# Mutating a nanobody against a Laribacter hongkongensis lipoprotein

The target is a putative lipoprotein from Laribacter hongkongensis, or possibly one domain of it. The site addressed here consists mostly of β-strands, with a few loop residues alongside.

Target sequence: MPKNIKPVNFLPAILLAICAFHVQQAHALCTLACSCSVSVTSVAFGTYNVFSPTPLTGTGSVDVSCGGVAGLLVPYDIAISAGAYPQTGVSTRRMANGSNMMAYSLYTNATRSIIWGDGTEGSQKISDSLTLVLLGNVSRSYPVYGSIPAGQMLTPGSYSDTPTVTLTYY

Starting nanobody: QVQLQESGGGLVQPGGSLRLSCAASGTLSSIKEIGWYRQAPGKERELVASITSLGHTAYAESVEGRFTISRDNVKNTLYLQMNSLKPEDTAMYYCRDIRATSWGQGTQVTVSS

In silico complex, binder last:
């Protein structure tokens, strides 16, 4: 009688994480003289290893494009909401897999020290401007620096969040 | 004040490439925003690309995807990599702090067959 020897397969916990964005234009004082829009690229973190001692990082982007009267200076702000699952707000963002939560953060800078948010909880908006040109739009790109802290004990699965990116231009 | 010197212009065929350089006499990273402008014959100067001290780049739609602005803080130099050049890109090119009141001599770019 052959004995069945089954190998014990221990797959690593597979946690796929992505931060996608909703886009909103909240305010436009220069409606007759300019028009701005925003487009985004998600922060795809990839696979989170619960045994890794280092944070998992990723980078997305926010791109602002403006057109209108040549020579016009268009100031604007770019805010990112706390998303759907924060503990308190923009400094405590979480991605969800059902009822399971994964903490993450979004930053304005490559050293990941300045939270990109709405001005609450010590966060900052991006404030900048574009000077319009005669033909077509002018666009500026802003990297979104993401980080998932190490050492989270998490259920395997797909974790996601969809914060809103709000462009306010004047 | 930081002084800026343009170079790297020349004659190139359509579809060709050039890299413009802008050498700074002072610390380039202390300038909040610096850009490349161009002026074609009979036209006003226009901004084509800029970069902030934080590294955020901006492009006019007419050059986006073809031109790349970059900054080397070690060499203290601003670059404009121009690819897929078109006859419409023929102009005198200038680098300048966006808030400055004066212009350099510029460097001529001519795109013709």
């Amino acid at each position: 009688m052959p004995k069945n020897i089954k190998p014990v397969n221990f797959l690593p916990a597979i946690l796929l994480a992505i931060c996608a964005f909703h886009v909103q234009q909240a305010h436009a004082l220069c409606t007759l003289a300019c028009s701005c829009s925003v487009s985004v690229t998600s922060v795809a973190f990839g696979t989170y290893n619960v045994f890794s001692p280092t944070p998992l990082t990723g980078t997305g982007s926010v791109d602002v494009s403006c057109g209108g009267v040549a020579g016009l200076l268009v100031p604007y702000d770019i805010a990112i909401s706390a998303g759907a699952y924060p503990q308190t707000g923009v400094s405590t963002r979480r991605m969800a897999n059902g009822s399971n939560m994964m903490a993450y953060s979004l930053y304005t800078n490559a050293t990941r020290s300045i939270i990109w948010g709405d001005g609450t909880e010590g966060s900052q908006k991006i404030s900048d401007s574009l000077t319009l040109v005669l033909l077509g739009n002018v666009s500026r790109s802003y990297p979104v620096y993401g980080s998932i802290p190490a050492g989270q004990m998490l259920t395997p699965g797909s974790y996601s969040d969809t914060p809103t990116v709000t462009l306010t231009y004047y | 004040q930081v002084q800026l010197q343009e170079s790297g212009g020349g004659l190139v065929q359509p579809g060709g490439s050039l890299r413009l350089s802008c050498a700074a006499s002072g610390t380039l990273s202390s300038i909040k925003e610096i850009g490349w402008y161009r002026q074609a014959p009979g036209k006003e100067r226009e901004l084509v690309a800029s970069i902030t001290s934080l590294g955020h780049t901006a492009y006019a739609e007419s050059v986006e995807g073809r031109f790349t602005i970059s900054r080397d803080n070690v060499k203290n130099t601003l670059y404009l990599q121009m690819n897929s050049l078109k006859p419409e890109d023929t102009a005198m090119y200038y680098c300048r702090d966006i808030r400055a009141t004066s212009w350099g001599q510029g460097t001529q770019v001519t795109v013709s067959s």

All structures and changes in binding described here are computational predictions, not experimental observations. Numbering runs sequentially along each chain and follows no antibody scheme.

At the start, the nanobody's CDR2 lies along a target strand, with Thr57 and Tyr59 forming backbone hydrogen bonds to target Ser141 and Ser139. Binder Glu33, Ser50, His56 and Ala58 surround target Arg140, while framework Glu61 meets target Gly136 and Asn137. Every mutation is in the nanobody, and each mutant is compared with the parent sequence, the best design up to that point.

## Thr52Tyr

Thr52Tyr, in CDR2, is far inferior by the score. The threonine only grazes target Asp128 and Arg140, and with tyrosine the nanobody has no reliable placement. There may be too little room for a ring.

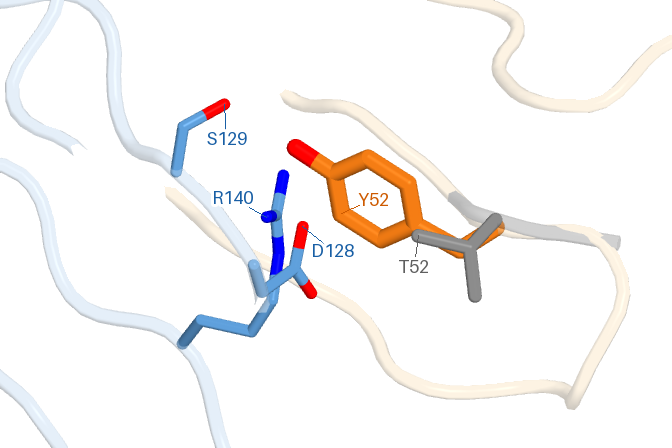
Thr52Tyr overlaid on the earlier pose near target Asp128, Ser129 and Arg140, with the old side chain gray, the new one orange and target residues blue. In every panel, a dashed line is a polar contact in that particular model; the description keeps to bonds found in a majority of the models.

## Glu33Asp

The score rates Glu33Asp, in CDR1, inferior. Glutamate forms a salt bridge with target Arg140, despite lying near the like charge of Asp128. With the shorter aspartate, the nanobody shifts pose, the bridge disappears and the residue merely brushes target Ser127.

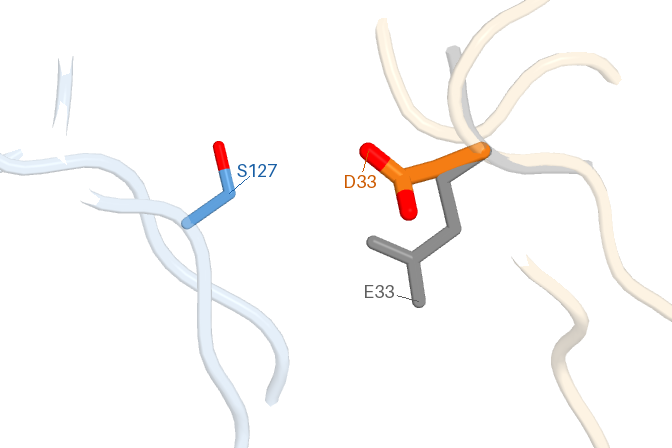
Glu33Asp near target Ser127, with the old binder overlaid on the new pose.

## His56Leu

His56Leu is inferior by a wide margin. Histidine rests against target Arg140 and Tyr142, whereas the leucine mutant finds no dependable pose. A flat ring probably suits these planar neighbors better than a branched chain does.

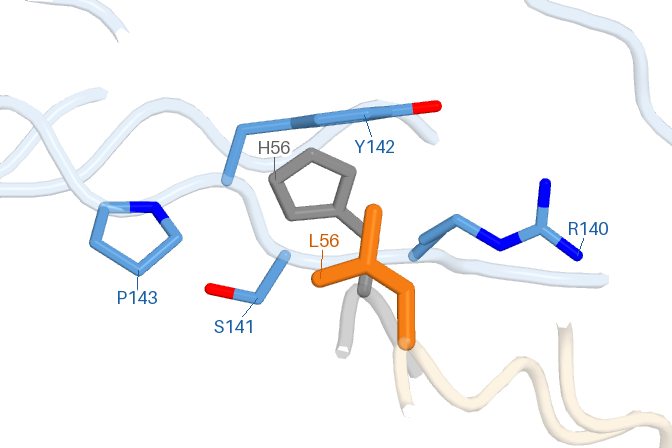
His56Leu beside target Arg140, Ser141, Tyr142 and Pro143.

## Thr57Ser

Thr57Ser is superior by the score and becomes the parent sequence. Position 57 loses its backbone hydrogen bond to target Ser141 and keeps only light contact with the strand, but binder His56 gains a backbone hydrogen bond to Arg140. This exchange does not clearly explain the improvement.

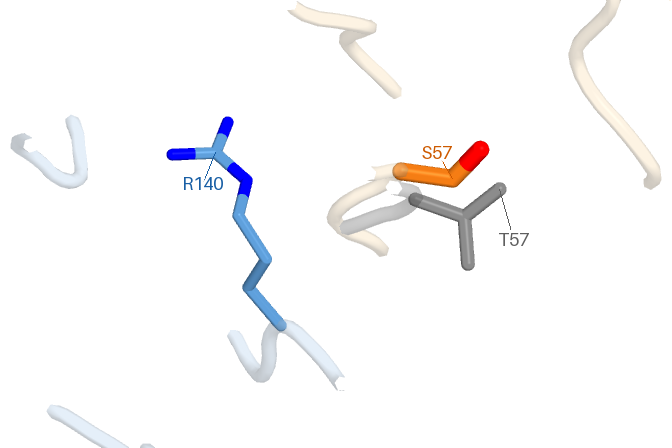
Thr57Ser near target Arg140.

## His56Tyr

His56Tyr scores about level with the parent sequence and is not kept. Tyrosine preserves the packing against target Arg140 and Tyr142 and extends it to Pro143, but the backbone hydrogen bond to Arg140 goes. The gain and loss may cancel.

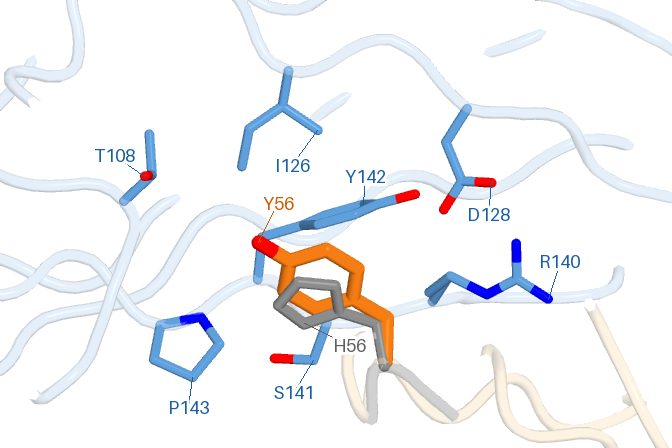
His56Tyr among target residues including Arg140, Tyr142 and Pro143.

## Tyr59Arg

By the score, Tyr59Arg is superior, and it is carried forward. Arginine retains tyrosine's backbone bond to target Ser139, and also packs against that residue, hydrogen-bonds to Ser141 and forms a salt bridge with Asp63. Binder Ser57 regains its backbone bond to Ser141, while Ser50 loses its bond to Arg140. The added contacts plausibly outweigh that loss.

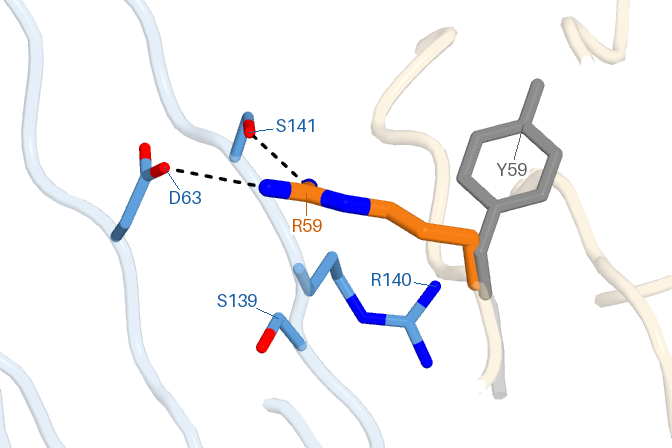
Tyr59Arg with target Asp63, Ser139, Arg140 and Ser141.

## His56Ile and Ala58Ile

Together, His56Ile and Ala58Ile are far inferior. Both original residues lie against target Arg140, and the mutant cannot be placed with confidence. Losing the ring, crowding position 58, or both could be responsible.

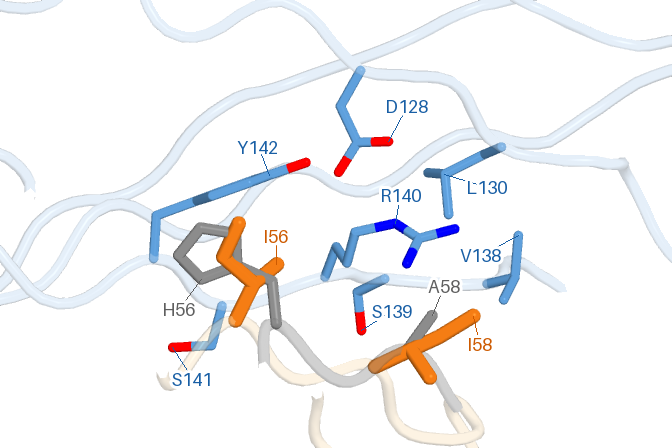
His56Ile and Ala58Ile near target Leu130, Val138, Arg140 and Tyr142.

## Leu28Ile and Thr101Arg

Pairing Leu28Ile in CDR1 with Thr101Arg in CDR3 leaves the score essentially unchanged. Neither position has a lasting target contact before or after, and the parent sequence stays.

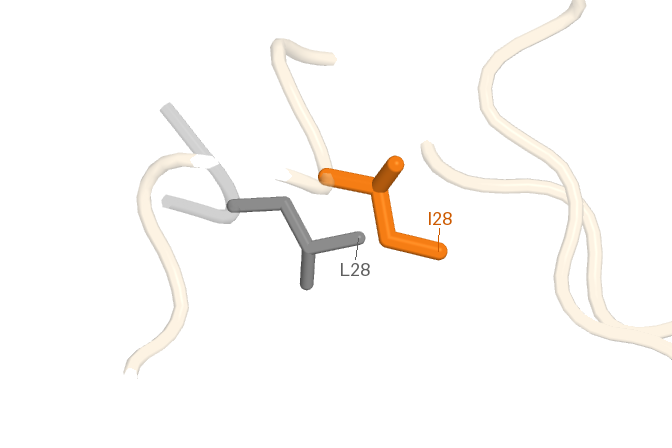
Leu28Ile, with no target residue close enough to draw.

## Ser50Lys and Arg59Tyr

The mutant combining Ser50Lys and Arg59Tyr is far inferior by the score. The pose changes: Lys50 lies against target Leu73, and Tyr59 only skims Leu73 and Thr131, losing all of arginine's contacts. Tyrosine supported the original pose earlier, so suspicion falls on lysine, which puts a positive charge at a position near target Arg140. It is not tested alone, however.

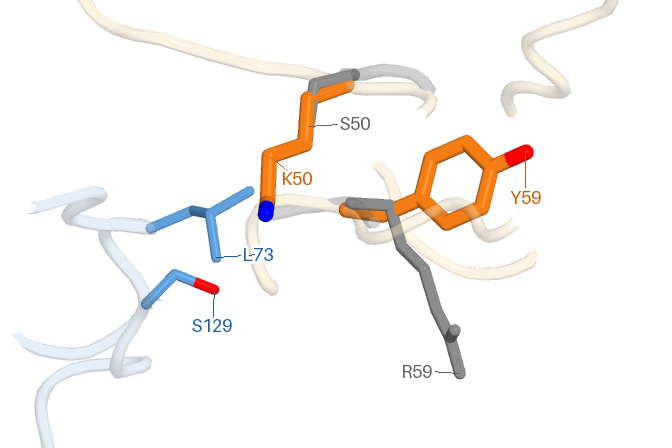
Ser50Lys and Arg59Tyr near target Leu73 and Ser129, with the old binder overlaid on the new pose.

## Ile34Val, His56Tyr, Ser57Thr and Arg99Asp

Ile34Val, His56Tyr, Ser57Thr and Arg99Asp jointly prove superior, giving a new parent sequence. Tyr56 again trades the backbone bond to target Arg140 for packing that reaches Pro143, and Thr57 keeps the backbone bond to Ser141. Positions 34 and 99, in CDR1 and CDR3, make no persistent target contact. His56Tyr alone was neutral, and no single mutation can be credited.

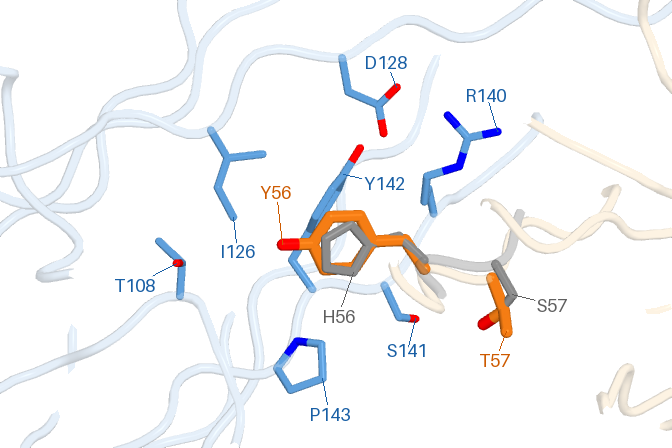
His56Tyr and Ser57Thr near target Arg140, Ser141, Tyr142 and Pro143.

## Tyr56Glu and Thr57Gly

Tyr56Glu with Thr57Gly gives a greatly inferior score. No reliable pose remains. Glutamate removes the ring that covers target Arg140, Tyr142 and Pro143, and glycine may loosen the backbone that pairs with Ser141, but their effects cannot be separated.

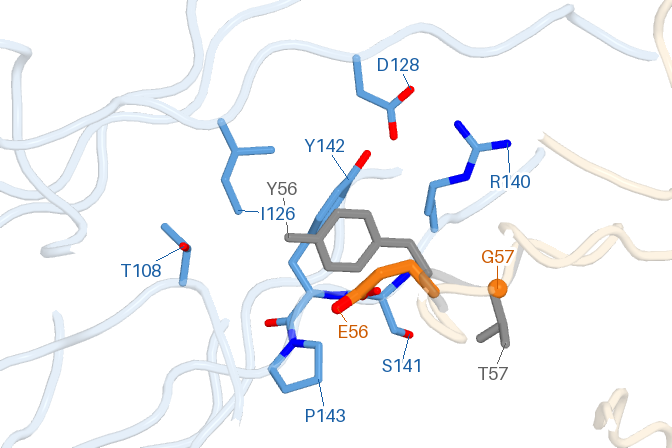
Tyr56Glu and Thr57Gly overlaid on the earlier pose near target Arg140, Ser141, Tyr142 and Pro143.

## Glu33Asp, Thr57Leu, Ala58Val and Arg59Thr

Combining Glu33Asp, Thr57Leu, Ala58Val and Arg59Thr is far inferior. These mutations alter the salt-bridge partner of target Arg140 and three consecutive residues along the target strand, and the complex has no well-defined arrangement. Any of the four could contribute.

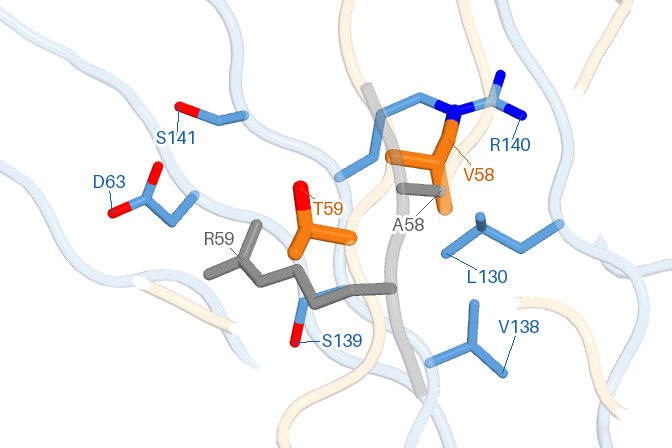
Ala58Val and Arg59Thr near target Asp63, Val138, Ser139, Arg140 and Ser141.

## Thr57Gln

The score places Thr57Gln as inferior to the parent sequence. The backbone bond to target Ser141 survives, but binder Arg59 no longer packs against Ser139. The longer side chain may disturb this nearby residue.

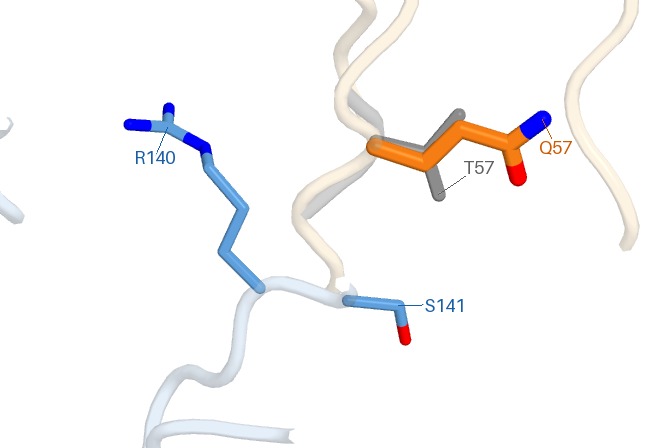
Thr57Gln beside target Arg140 and Ser141.

## Thr101Arg

On its own, Thr101Arg makes no appreciable difference to the score and is not retained. Neither side chain at this CDR3 position engages the target consistently.

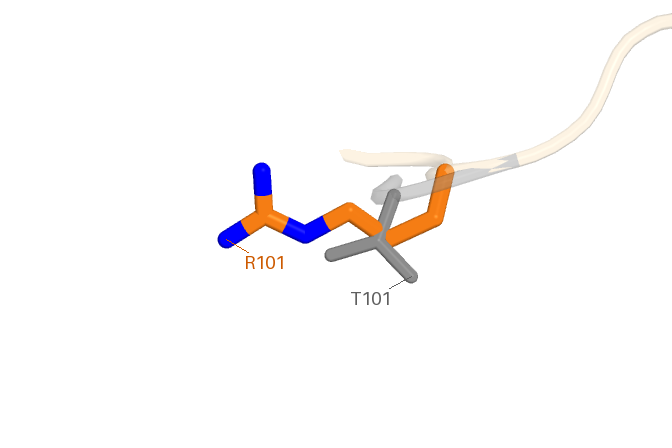
Thr101Arg, with no target residue within drawing range.

## Glu33Asp in the current parent sequence

In this background, Glu33Asp is inferior by the score. Aspartate keeps the salt bridge to target Arg140, and binder Ser50 even gains a hydrogen bond to it, so the contacts do not explain the decline. Glutamate's extra length may allow a more comfortable geometry.

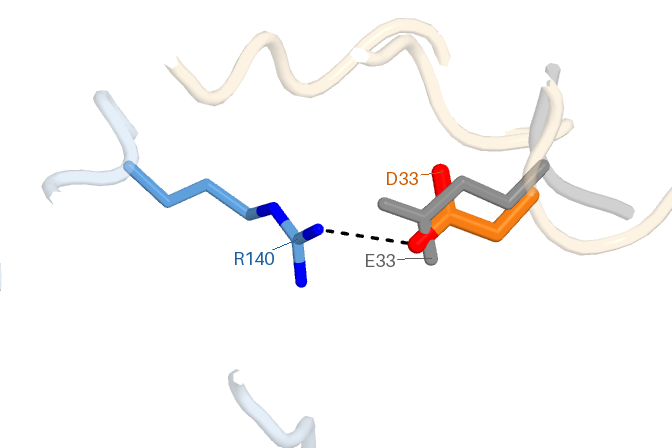
Glu33Asp facing target Arg140.

## Arg59Lys

Arg59Lys turns out far inferior. Lysine keeps the positive charge and the backbone bond to target Ser139, but loses the Asp63 salt bridge, the Ser141 hydrogen bond and the packing on Ser139. Arginine's broad, flat tip seems to supply something that charge alone cannot.

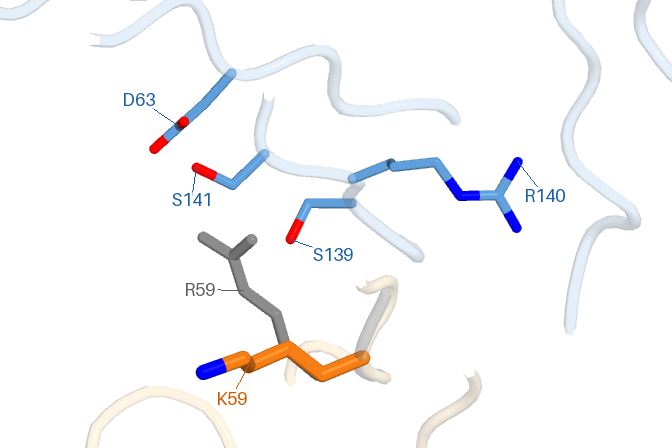
Arg59Lys with target Asp63, Ser139, Arg140 and Ser141.

## Arg59Trp and Ile98Ser

Arg59Trp with Ile98Ser is superior by the score, and both are adopted. Tryptophan gives up the Asp63 salt bridge and Ser141 hydrogen bond, but keeps the backbone bond to Ser139 and spreads across target Ser139, Arg140 and Ser141. Position 98, in CDR3, has no sustained target contact. The broader packing is a plausible cause, though the two mutations are not separated.

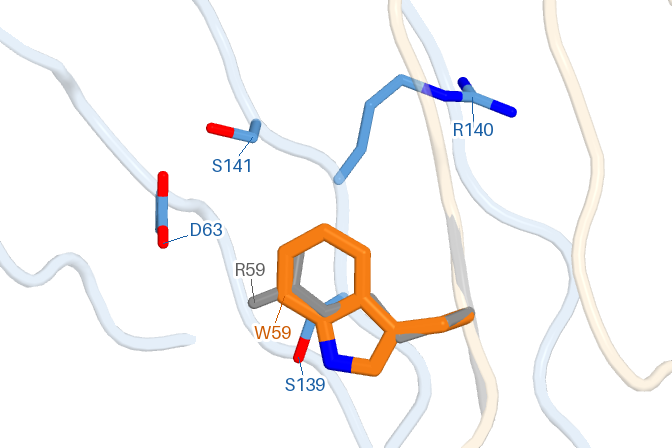
Arg59Trp with target Asp63, Ser139, Arg140 and Ser141.

## Ala58Gln

The score finds Ala58Gln far inferior. Alanine packs only against target Arg140, while glutamine also reaches Leu130 and Val138 and hydrogen-bonds to Arg140. More contacts do not help here, perhaps because a larger, polar group is crowded against hydrophobic neighbors.

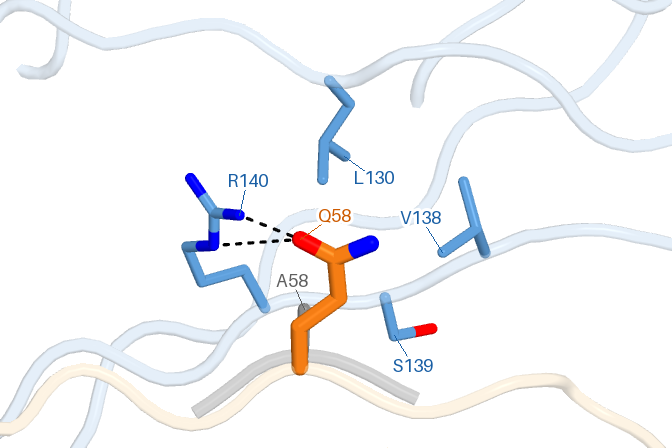
Ala58Gln among target Leu130, Val138, Ser139 and Arg140.

## The resulting design

The best design is the Arg59Trp and Ile98Ser mutant. Relative to the start it carries Ile34Val, His56Tyr, Tyr59Trp, Ile98Ser and Arg99Asp. It is far superior to the starting nanobody by the score, and its interface is predicted with confidence.

Final sequence: QVQLQESGGGLVQPGGSLRLSCAASGTLSSIKEVGWYRQAPGKERELVASITSLGYTAWAESVEGRFTISRDNVKNTLYLQMNSLKPEDTAMYYCRDSDATSWGQGTQVTVSS

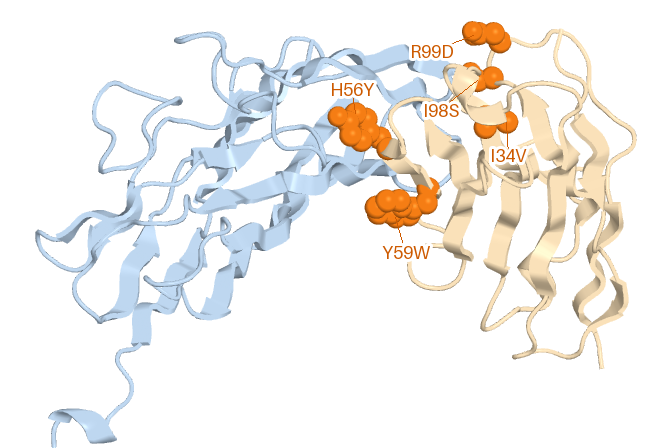
The whole final complex, with the target pale blue, the binder pale orange and the side chains that differ from the start as orange spheres.

## What this target wants from a binder

The predictions favor a CDR2 that pairs with the target strand, binder positions 57 and 59 bonding through their backbones to Ser141 and Ser139. Framework Glu61, never mutated, adds contacts with target Gly136 and Asn137.

Around target Arg140, they favor glutamate at binder position 33, an aromatic ring such as histidine or tyrosine at 56, and a small alanine at 58. Position 57 suits serine or threonine. Position 59 does best with a broad side chain that packs against target Ser139, either arginine or, in the best design, tryptophan.

The computed results argue against tyrosine at 52, aspartate at 33, leucine at 56, glutamine at 57 or 58, and lysine at 59. Lysine at 50 and branched residues at 58 are also suspect, though they appear only in combinations. Neither a conserved charge nor extra contacts guarantees stronger predicted binding.